Mutational analysis of a minibinder against RecO

The target is the bacterial DNA repair protein RecO.

Target sequence: MIKTEAIILKSADSNEVDRLLTIYSEKMGKINIFAKGVKKPESKLRYSIEPISWVQMILVEGKNSLILKDTVIKDQLLNIKKDLGKIKIAKKITDLIDEAIAGQEKDDDVWRLILMTLKALNEDKISFKSAVVDFQNNLIKILGYDPEAVRELKDIY

Starting minibinder sequence: MRVEISRDDDGDFILRAIDDDGRVILRARPDEDGLDLTPEVEISEEEESRYYLQLLWALDNAREAR

Structure prediction before any mutation:
């Protein structure tokens, strides 16, 4: 049983009642986890697994994957989700994380950067015009990427 | 509400948000910033943001599935 904070990056259907979540875990980095039965109307988890949410998770080891057992919402970042401009910025940020980070290793600097950026966006404490570029530059600096490779990531945007 | 995703004649995604009564609320097409929305009925800015987010997530889901 693993307890970790996480930011949910994206979600995909696995079947009619289940979802596969891509998260950035404070303890484990970017990982995929399996959320069983969460699409059922009676599931208490269905509201806590939205992308662009800060949650605490309890995970268990399944046969082929980590399985979501429970969540506690830390912040759903609702001010982002009510503002189209913020949604677009947050989506670019979560896509950047998903594309730039392949490993399943803990990185406290990456974790802090992600969380601080999304909270600042949610609270109107970041420049919308530079938010994505600043995040990308900071992420690249933390990850140690070659400046030439940075130009390729920027072209995605 | 539910989301329908289809492809146009050129193979590009078209998305529709449909309310509980079966009415199309808005249509969307992917663009360079995410989605370009075309409301079919009058909706608030908050409703538009909520639908936009749900359509974005549906697009990501469709791109992951084959």

All structures and effects on binding described here are computed, and none has been measured.

The first trial makes the mutation E64D, and its predicted consequence is preserved binding. Glu64, on the binder's helix, forms a salt bridge with Lys10 of the target, and Asp64 forms the same bridge with a side chain one methylene shorter. The length of this acidic residue appears to matter little. The starting design remains the baseline, the best design so far and the one on which the next trial is built.

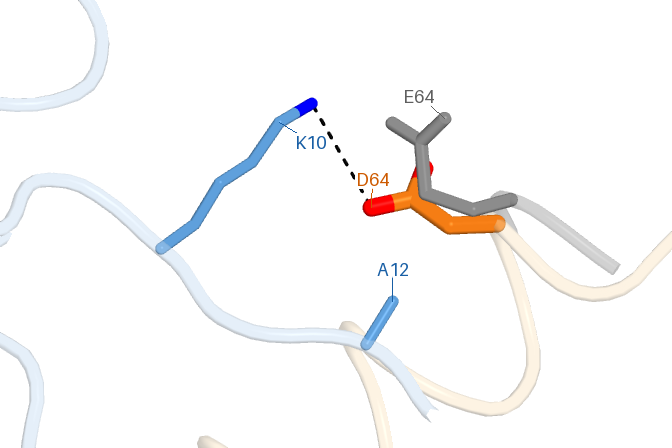
E64D near target Lys10 and Ala12, with the old side chain in gray, the new one in orange and target residues in blue. The close-ups each come from a single predicted structure, whose polar contacts are dashed; the text goes by what most predictions agree on, which may be fewer bonds.

Swapping in E45N+N61S is predicted to give a stronger binder. Both positions lie on the helix. Glu45 has no stable contact with RecO, whereas Asn45 grazes target Lys82. Asn61 rests against target Ala12 and Asp13 and hydrogen-bonds to both the backbone and the side chain of the latter. The smaller Ser61 keeps the Ala12 contact and the backbone bond, which suggests that a compact polar residue suffices beside this target strand. The gain cannot be assigned to either mutation, and both enter the baseline.

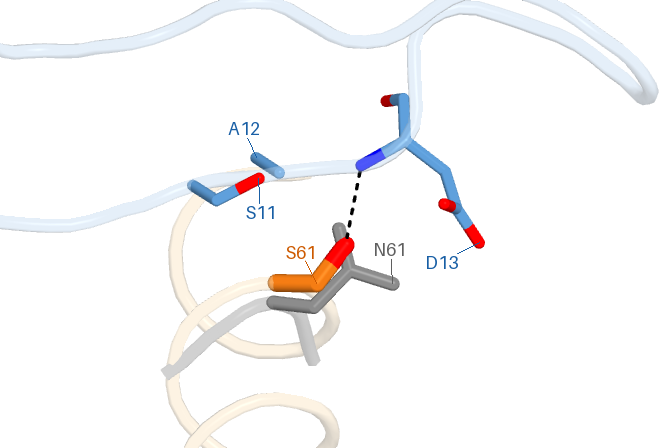
N61S beside target Ser11, Ala12 and Asp13.

With E48L, computed affinity stays at about the level of the baseline. Glu48 of the binder's helix only brushes target Leu84, while Leu48 packs against it. Pairing two leucines is chemically reasonable, but the closer contact brings no clear benefit here, and the mutation is set aside.

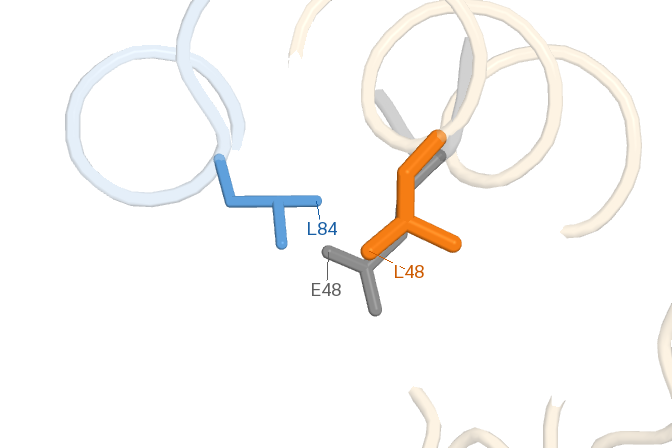
E48L next to target Leu84.

The predicted consequence of E46W+S61G is weakened binding. On the helix, Trp46 lies against target Lys82 as Glu46 does, but offers no complementary charge. Gly61 loses the hydrogen bond to the backbone of target Asp13 and only skims Ser11 and Ala12 on that strand. Elsewhere, binder Ser49 loses its packing against target Asp83, and binder Glu64 comes near the like charge of target Asp98. The lost bond, the lost charge and glycine's tendency to loosen a helix could all contribute. The baseline is unchanged.

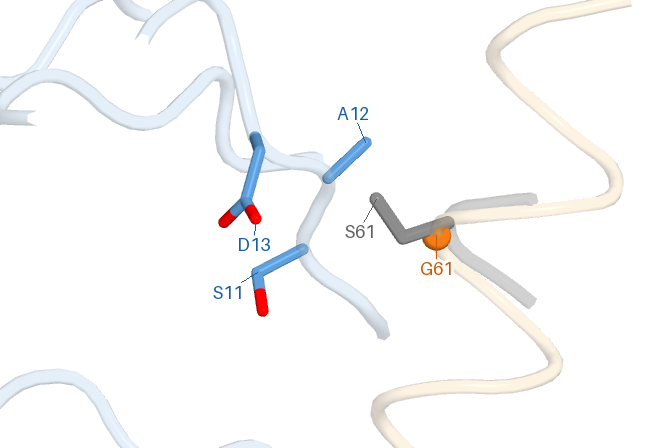
S61G with target Ser11, Ala12 and Asp13.

Introducing S49F+W57F is expected to leave a far weaker binder. In the baseline, the helix residue Ser49 sits against target Lys82 and Asp83 and hydrogen-bonds to the nearby backbone, while binder Trp57 covers target Glu50 and Pro51. The variant cannot be placed reliably on RecO, so its contacts are unknown. A phenyl ring may be too large for the space that serine occupies, although the change at position 57 could share responsibility. Neither mutation is kept.

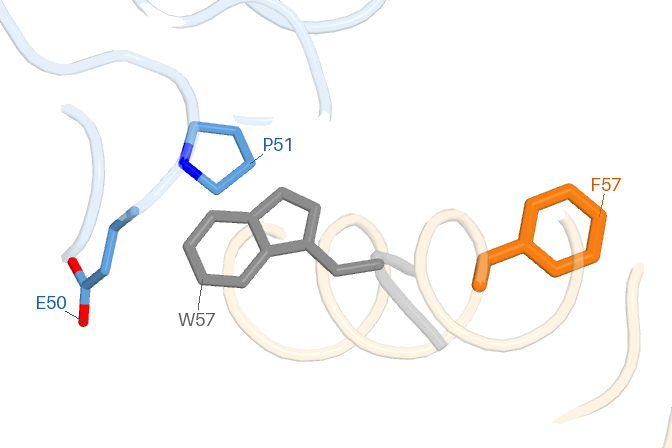
W57F laid onto the baseline pose, near target Glu50 and Pro51.

For W57Q, predicted affinity improves over the baseline. Gln57 gives up the tryptophan's packing against target Glu50, stays in contact with Pro51 in the same loop, and gains a hydrogen bond to target Arg19. An amide oxygen is a good acceptor for arginine, so this charged patch plausibly suits glutamine better than a broad aromatic ring.

Contacts also shift along the binder's helix. Asn45 bonds to the backbone of target Leu84, Glu48 packs against that leucine, and Ser49 trades its backbone partner Lys82 for target Lys81, while binder Asp60 loses its salt bridge to target Lys91. The gain belongs to this single mutation, though perhaps partly through these adjustments, and W57Q joins the baseline.

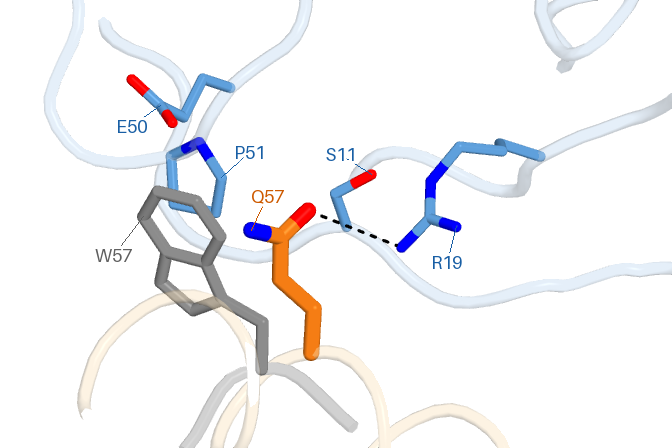
W57Q among target Ser11, Arg19, Glu50 and Pro51.

The modelled consequence of L37Y+Y52F is greatly weakened binding. Leu37, on the binder's fourth strand, lies just within reach of target Leu84. Tyr52, on its helix, packs against Leu84, Ile87 and Lys88 of a target helix. No dependable arrangement of the complex emerges for the variant. Crowding at position 37 and loss of the tyrosine hydroxyl at position 52 are both possible causes, and the trial does not separate them. The baseline stands.

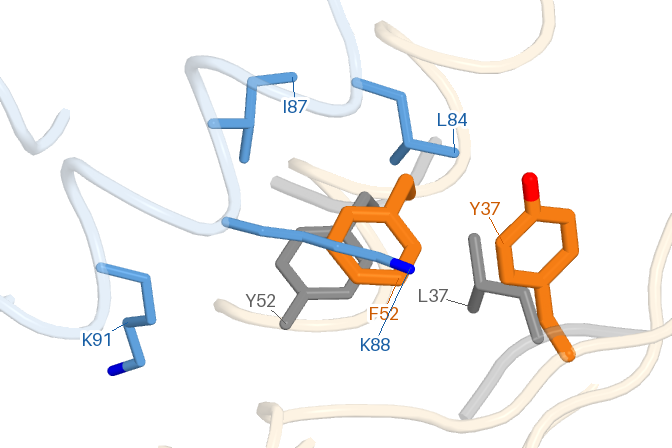
L37Y+Y52F with target Leu84, Ile87, Lys88 and Lys91.

Swapping in L56M+Q57V is predicted to yield a weaker binder. At these adjacent helix positions, Met56 packs against target Lys91 as leucine does, and Val57 touches target Ser11 and Pro51 but cannot make the glutamine's hydrogen bond to target Arg19. Binder Arg50 gains a salt bridge with target Glu50. Loss of the Arg19 bond is a plausible cost, although the more flexible methionine may also matter. Both mutations are dropped.

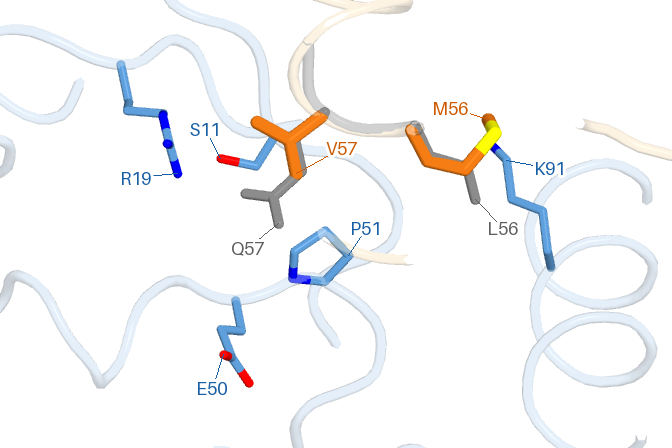
L56M+Q57V with target Ser11, Arg19, Glu50, Pro51 and Lys91.

With Y52E+L53Y, computed affinity falls far below the baseline. These helix residues occupy the middle of the interface, where Tyr52 meets target Leu84, Ile87 and Lys88, and Leu53 fits among target Glu50, Pro51, Lys81 and Ile87. The variant has no trustworthy bound structure. Presumably a carboxylate is a poor cover for the target's nonpolar side chains, even with a lysine nearby, or a tyrosine overfills the leucine's site. The pair is not carried forward.

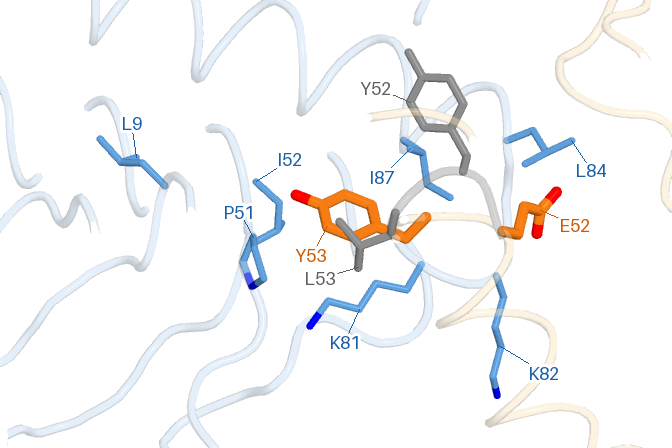
Y52E+L53Y among target residues including Pro51, Lys81, Leu84 and Ile87.

S6T has the predicted consequence of preserved binding. The position lies on the binder's first strand, and neither serine nor threonine makes a lasting contact with RecO. Threonine generally suits strands, but no advantage is evident here, and the baseline keeps Ser6.

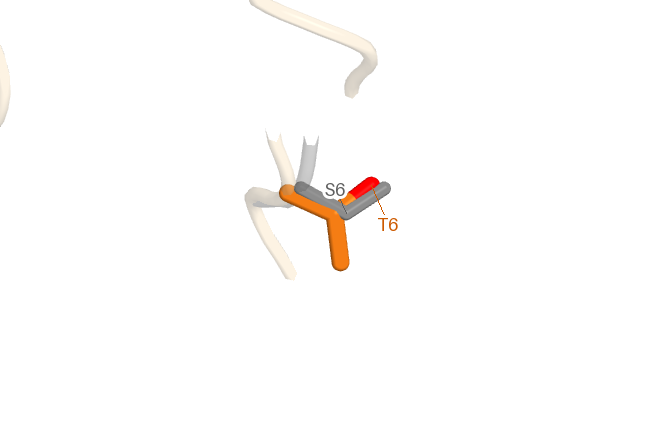
S6T on the binder, with no target residue close enough to be drawn.

Introducing L53V+L56V is expected to produce a much weaker binder. Val53 still reaches target Glu50 and Ile87 but loses the leucine's contacts with target Pro51 and Lys81. Val56 stays against target Lys91, with which binder Asp60 regains a salt bridge. The shorter side chain probably underfills the site at position 53, and two valines may also make the helix less stable. Both leucines remain in the baseline.

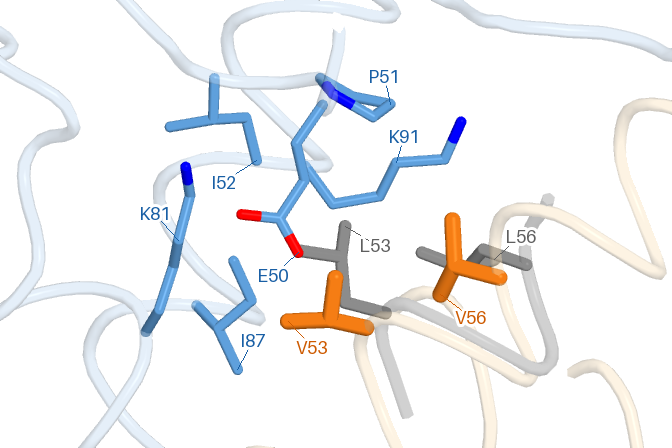
L53V+L56V with target Glu50, Pro51, Ile52, Lys81, Ile87 and Lys91.

The computed consequence of L35M+L56R is sharply weakened binding. In the baseline, Leu35 on the binder's fourth strand makes only glancing contact with target Lys88, and Leu56 lies along target Lys91. The variant's position on the target is uncertain, so any explanation rests on the old contacts. Leucine can pack against the hydrocarbon part of a lysine, whereas arginine would bring a positive charge to an already lysine-rich surface. Repulsion is therefore plausible, though an effect of Met35 is not excluded. Neither mutation is adopted.

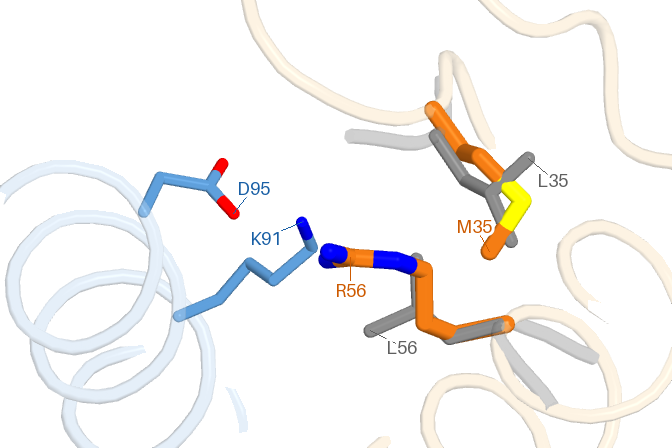
L35M+L56R laid onto the baseline pose, near target Lys91 and Asp95.

Swapping in L53V+L56Y is predicted to leave a weaker binder. Val53 again loses target Pro51 and Lys81, while Tyr56 maintains the packing against target Lys91. Binder Arg50 now touches target Lys81, and binder Asp60 again pairs with Lys91. The loss is smaller than with L53V+L56V, so tyrosine seems better tolerated than valine at position 56 in this setting. The shared Val53 is a likely liability, though it is not tested alone, and the baseline is retained.

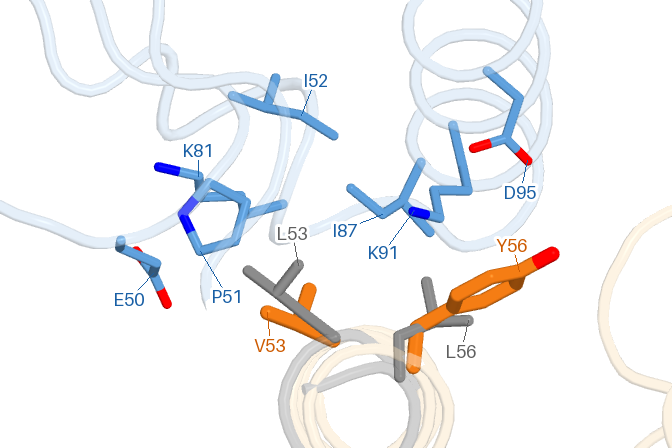
L53V+L56Y with target residues including Pro51, Lys81, Ile87 and Lys91.

For D9A+S49A, predicted affinity is greatly diminished relative to the baseline. Asp9 lies in a binder loop and has no persistent target contact. Ser49 hydrogen-bonds to the backbone of target Lys81, Asp83 and Leu84 and packs against the same stretch. Alanine lacks the hydroxyl for such bonds, but the variant gives no reliable complex to inspect, and Asp9 could matter to the binder's own fold. The loss cannot be attributed to either mutation alone, and the pair is discarded.

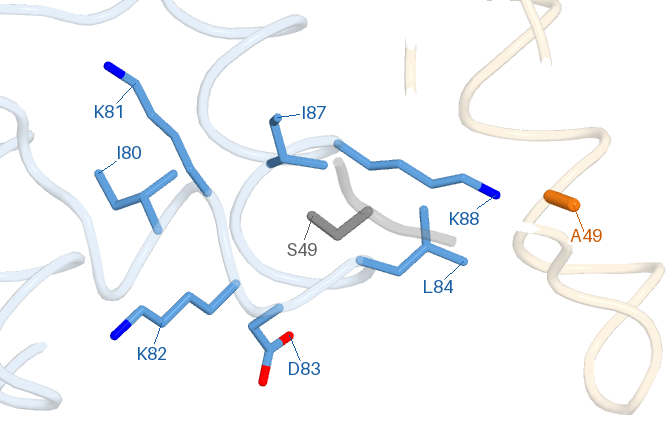
S49A laid onto the baseline pose, beside target residues including Lys81, Lys82, Asp83 and Leu84.

The predicted consequence of I5V+L56I is strengthened binding. Position 5, on the binder's first strand, makes no regular contact with the target as either isoleucine or valine. Ile56 packs against target Lys91, as Leu56 does. The contacts do not explain the improvement or show which mutation supplies it. Both pass into the baseline.

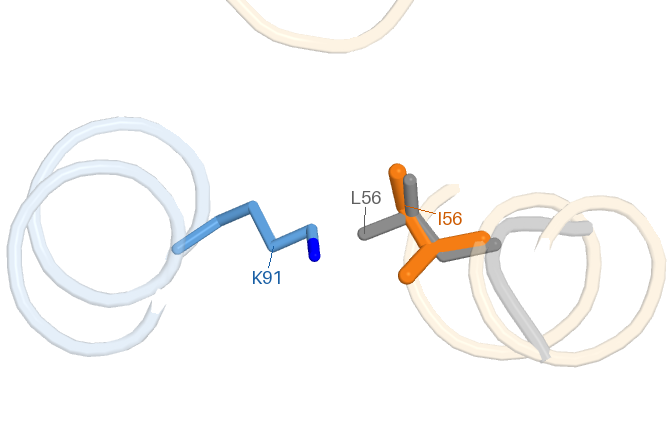
L56I against target Lys91.

Introducing E48L+S49A is expected to give a stronger binder. Leu48 takes over the glutamate's packing against target Leu84. Ala49 gives up the serine's hydrogen bonds to the backbone of target Lys81 and Asp83, along with its Leu84 contact, but stays against target Lys82 and Asp83. Binder Tyr52 extends its packing to target Lys91. Both mutations join the baseline.

This result shows how much context matters, since E48L alone is neutral in an earlier baseline and S49A fares very poorly alongside D9A. The serine's hydrogen bonds are evidently dispensable here. One possible reading is that leucine and alanine, both good helix formers, together present a better-fitting nonpolar surface to the target around Leu84.

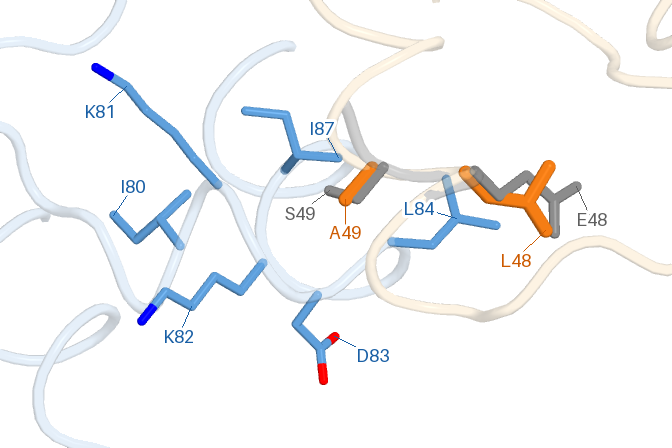
E48L+S49A beside target residues including Lys81, Lys82, Asp83 and Leu84.

With I14V+E32P, the baseline's computed affinity is retained. Position 14, on the binder's second strand, has no settled target contact before or after. In a binder loop, Glu32 grazes target Tyr157, and Pro32 grazes target Ile156 instead. Binder Tyr52 loses its contact with target Lys91 at no evident cost. These peripheral positions appear tolerant, and the baseline stays as it is.

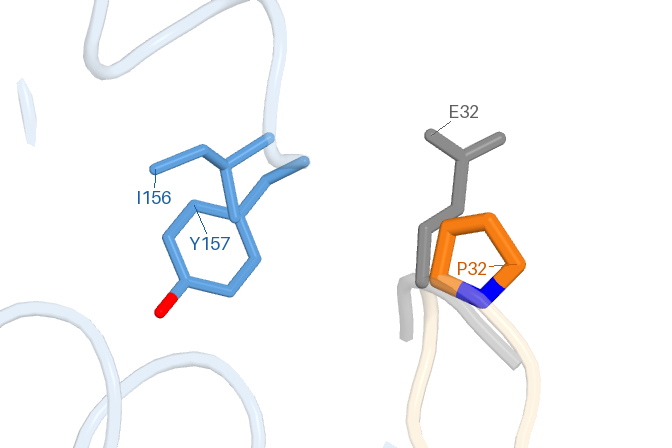
E32P near target Ile156 and Tyr157.

The modelled consequence of E46F is weakened binding. Phe46 packs against target Lys82, as Glu46 does. Binder Asp60 and Glu64 gain salt bridges with target Lys91 and Lys10, respectively, while binder Tyr52 loses its Lys91 contact. Together with the earlier trial containing E46W, this single mutation suggests that an acidic side chain suits the neighborhood of Lys82 better than an aromatic one. Glu46 is kept.

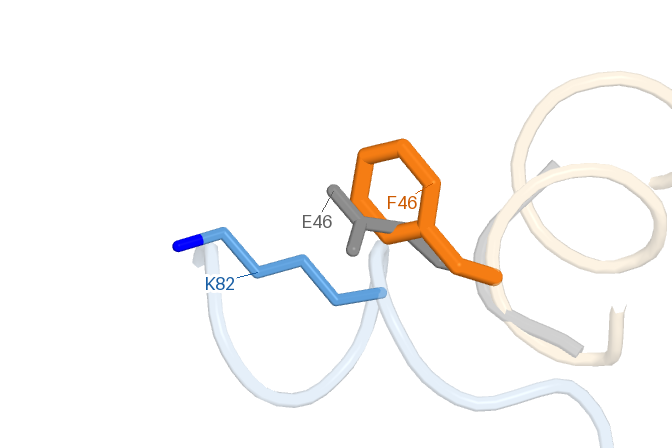
E46F against target Lys82.

Swapping in I43L+I56L is predicted to leave an about equally good binder. Position 43, in a binder loop, does not engage the target steadily with either residue, and Leu56 lies against target Lys91 as isoleucine does. Binder Asn45 gains a hydrogen bond to target Asp83, and binder Tyr52 loses its Lys91 contact. That leucine can return with little effect cautions against crediting the gain from I5V+L56I to isoleucine alone. The baseline is unchanged.

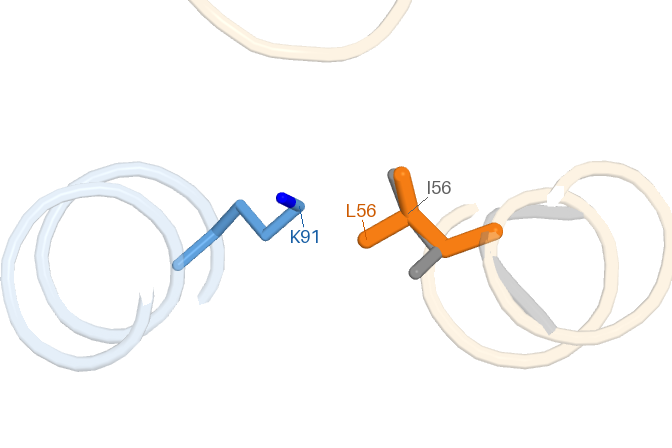
I56L against target Lys91.

The best design overall is thus the baseline reached with E48L+S49A, which differs from the start by I5V+E45N+E48L+S49A+L56I+W57Q+N61S. It is predicted to bind far better than the starting design, and its interface is modelled with confidence.

Final sequence: MRVEVSRDDDGDFILRAIDDDGRVILRARPDEDGLDLTPEVEISNEELARYYLQLIQALDSAREAR

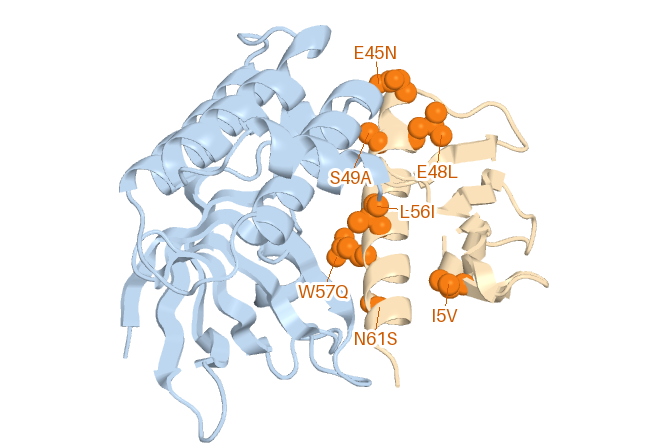
The whole final complex, with RecO in pale blue, the binder in pale orange and the side chains that differ from the start as orange spheres.

Against RecO, the predictions favor a binder helix with a closely fitted, largely nonpolar center. Tyr52 covers target Leu84, Ile87 and Lys88, Leu53 reaches target Glu50, Pro51 and Lys81, and isoleucine or leucine at position 56 lies along target Lys91. Binder position 49, close to the target backbone, appears to need a small residue, and does best as alanine paired with Leu48, which joins binder Leu37 against target Leu84.

Around this center, the predictions favor polar side chains: a glutamine at position 57 that bonds to target Arg19, a glutamate at 46 beside target Lys82, and the jointly introduced Asn45 and Ser61, which bond to the target backbone at Leu84 and Asp13. Binder Asp33 keeps a salt bridge with target Lys92, although its importance is untested. The clearest change to avoid is an aromatic residue at position 46. Paired mutations also argue, less directly, against bulk at 37 or 49, replacement of Tyr52, valine or tyrosine at 53, arginine or valine at 56, valine at 57, glycine at 61 and alanine at 9. Added salt bridges at the margins do not rescue predicted binding in the variants that lose central packing or the bond to target Arg19.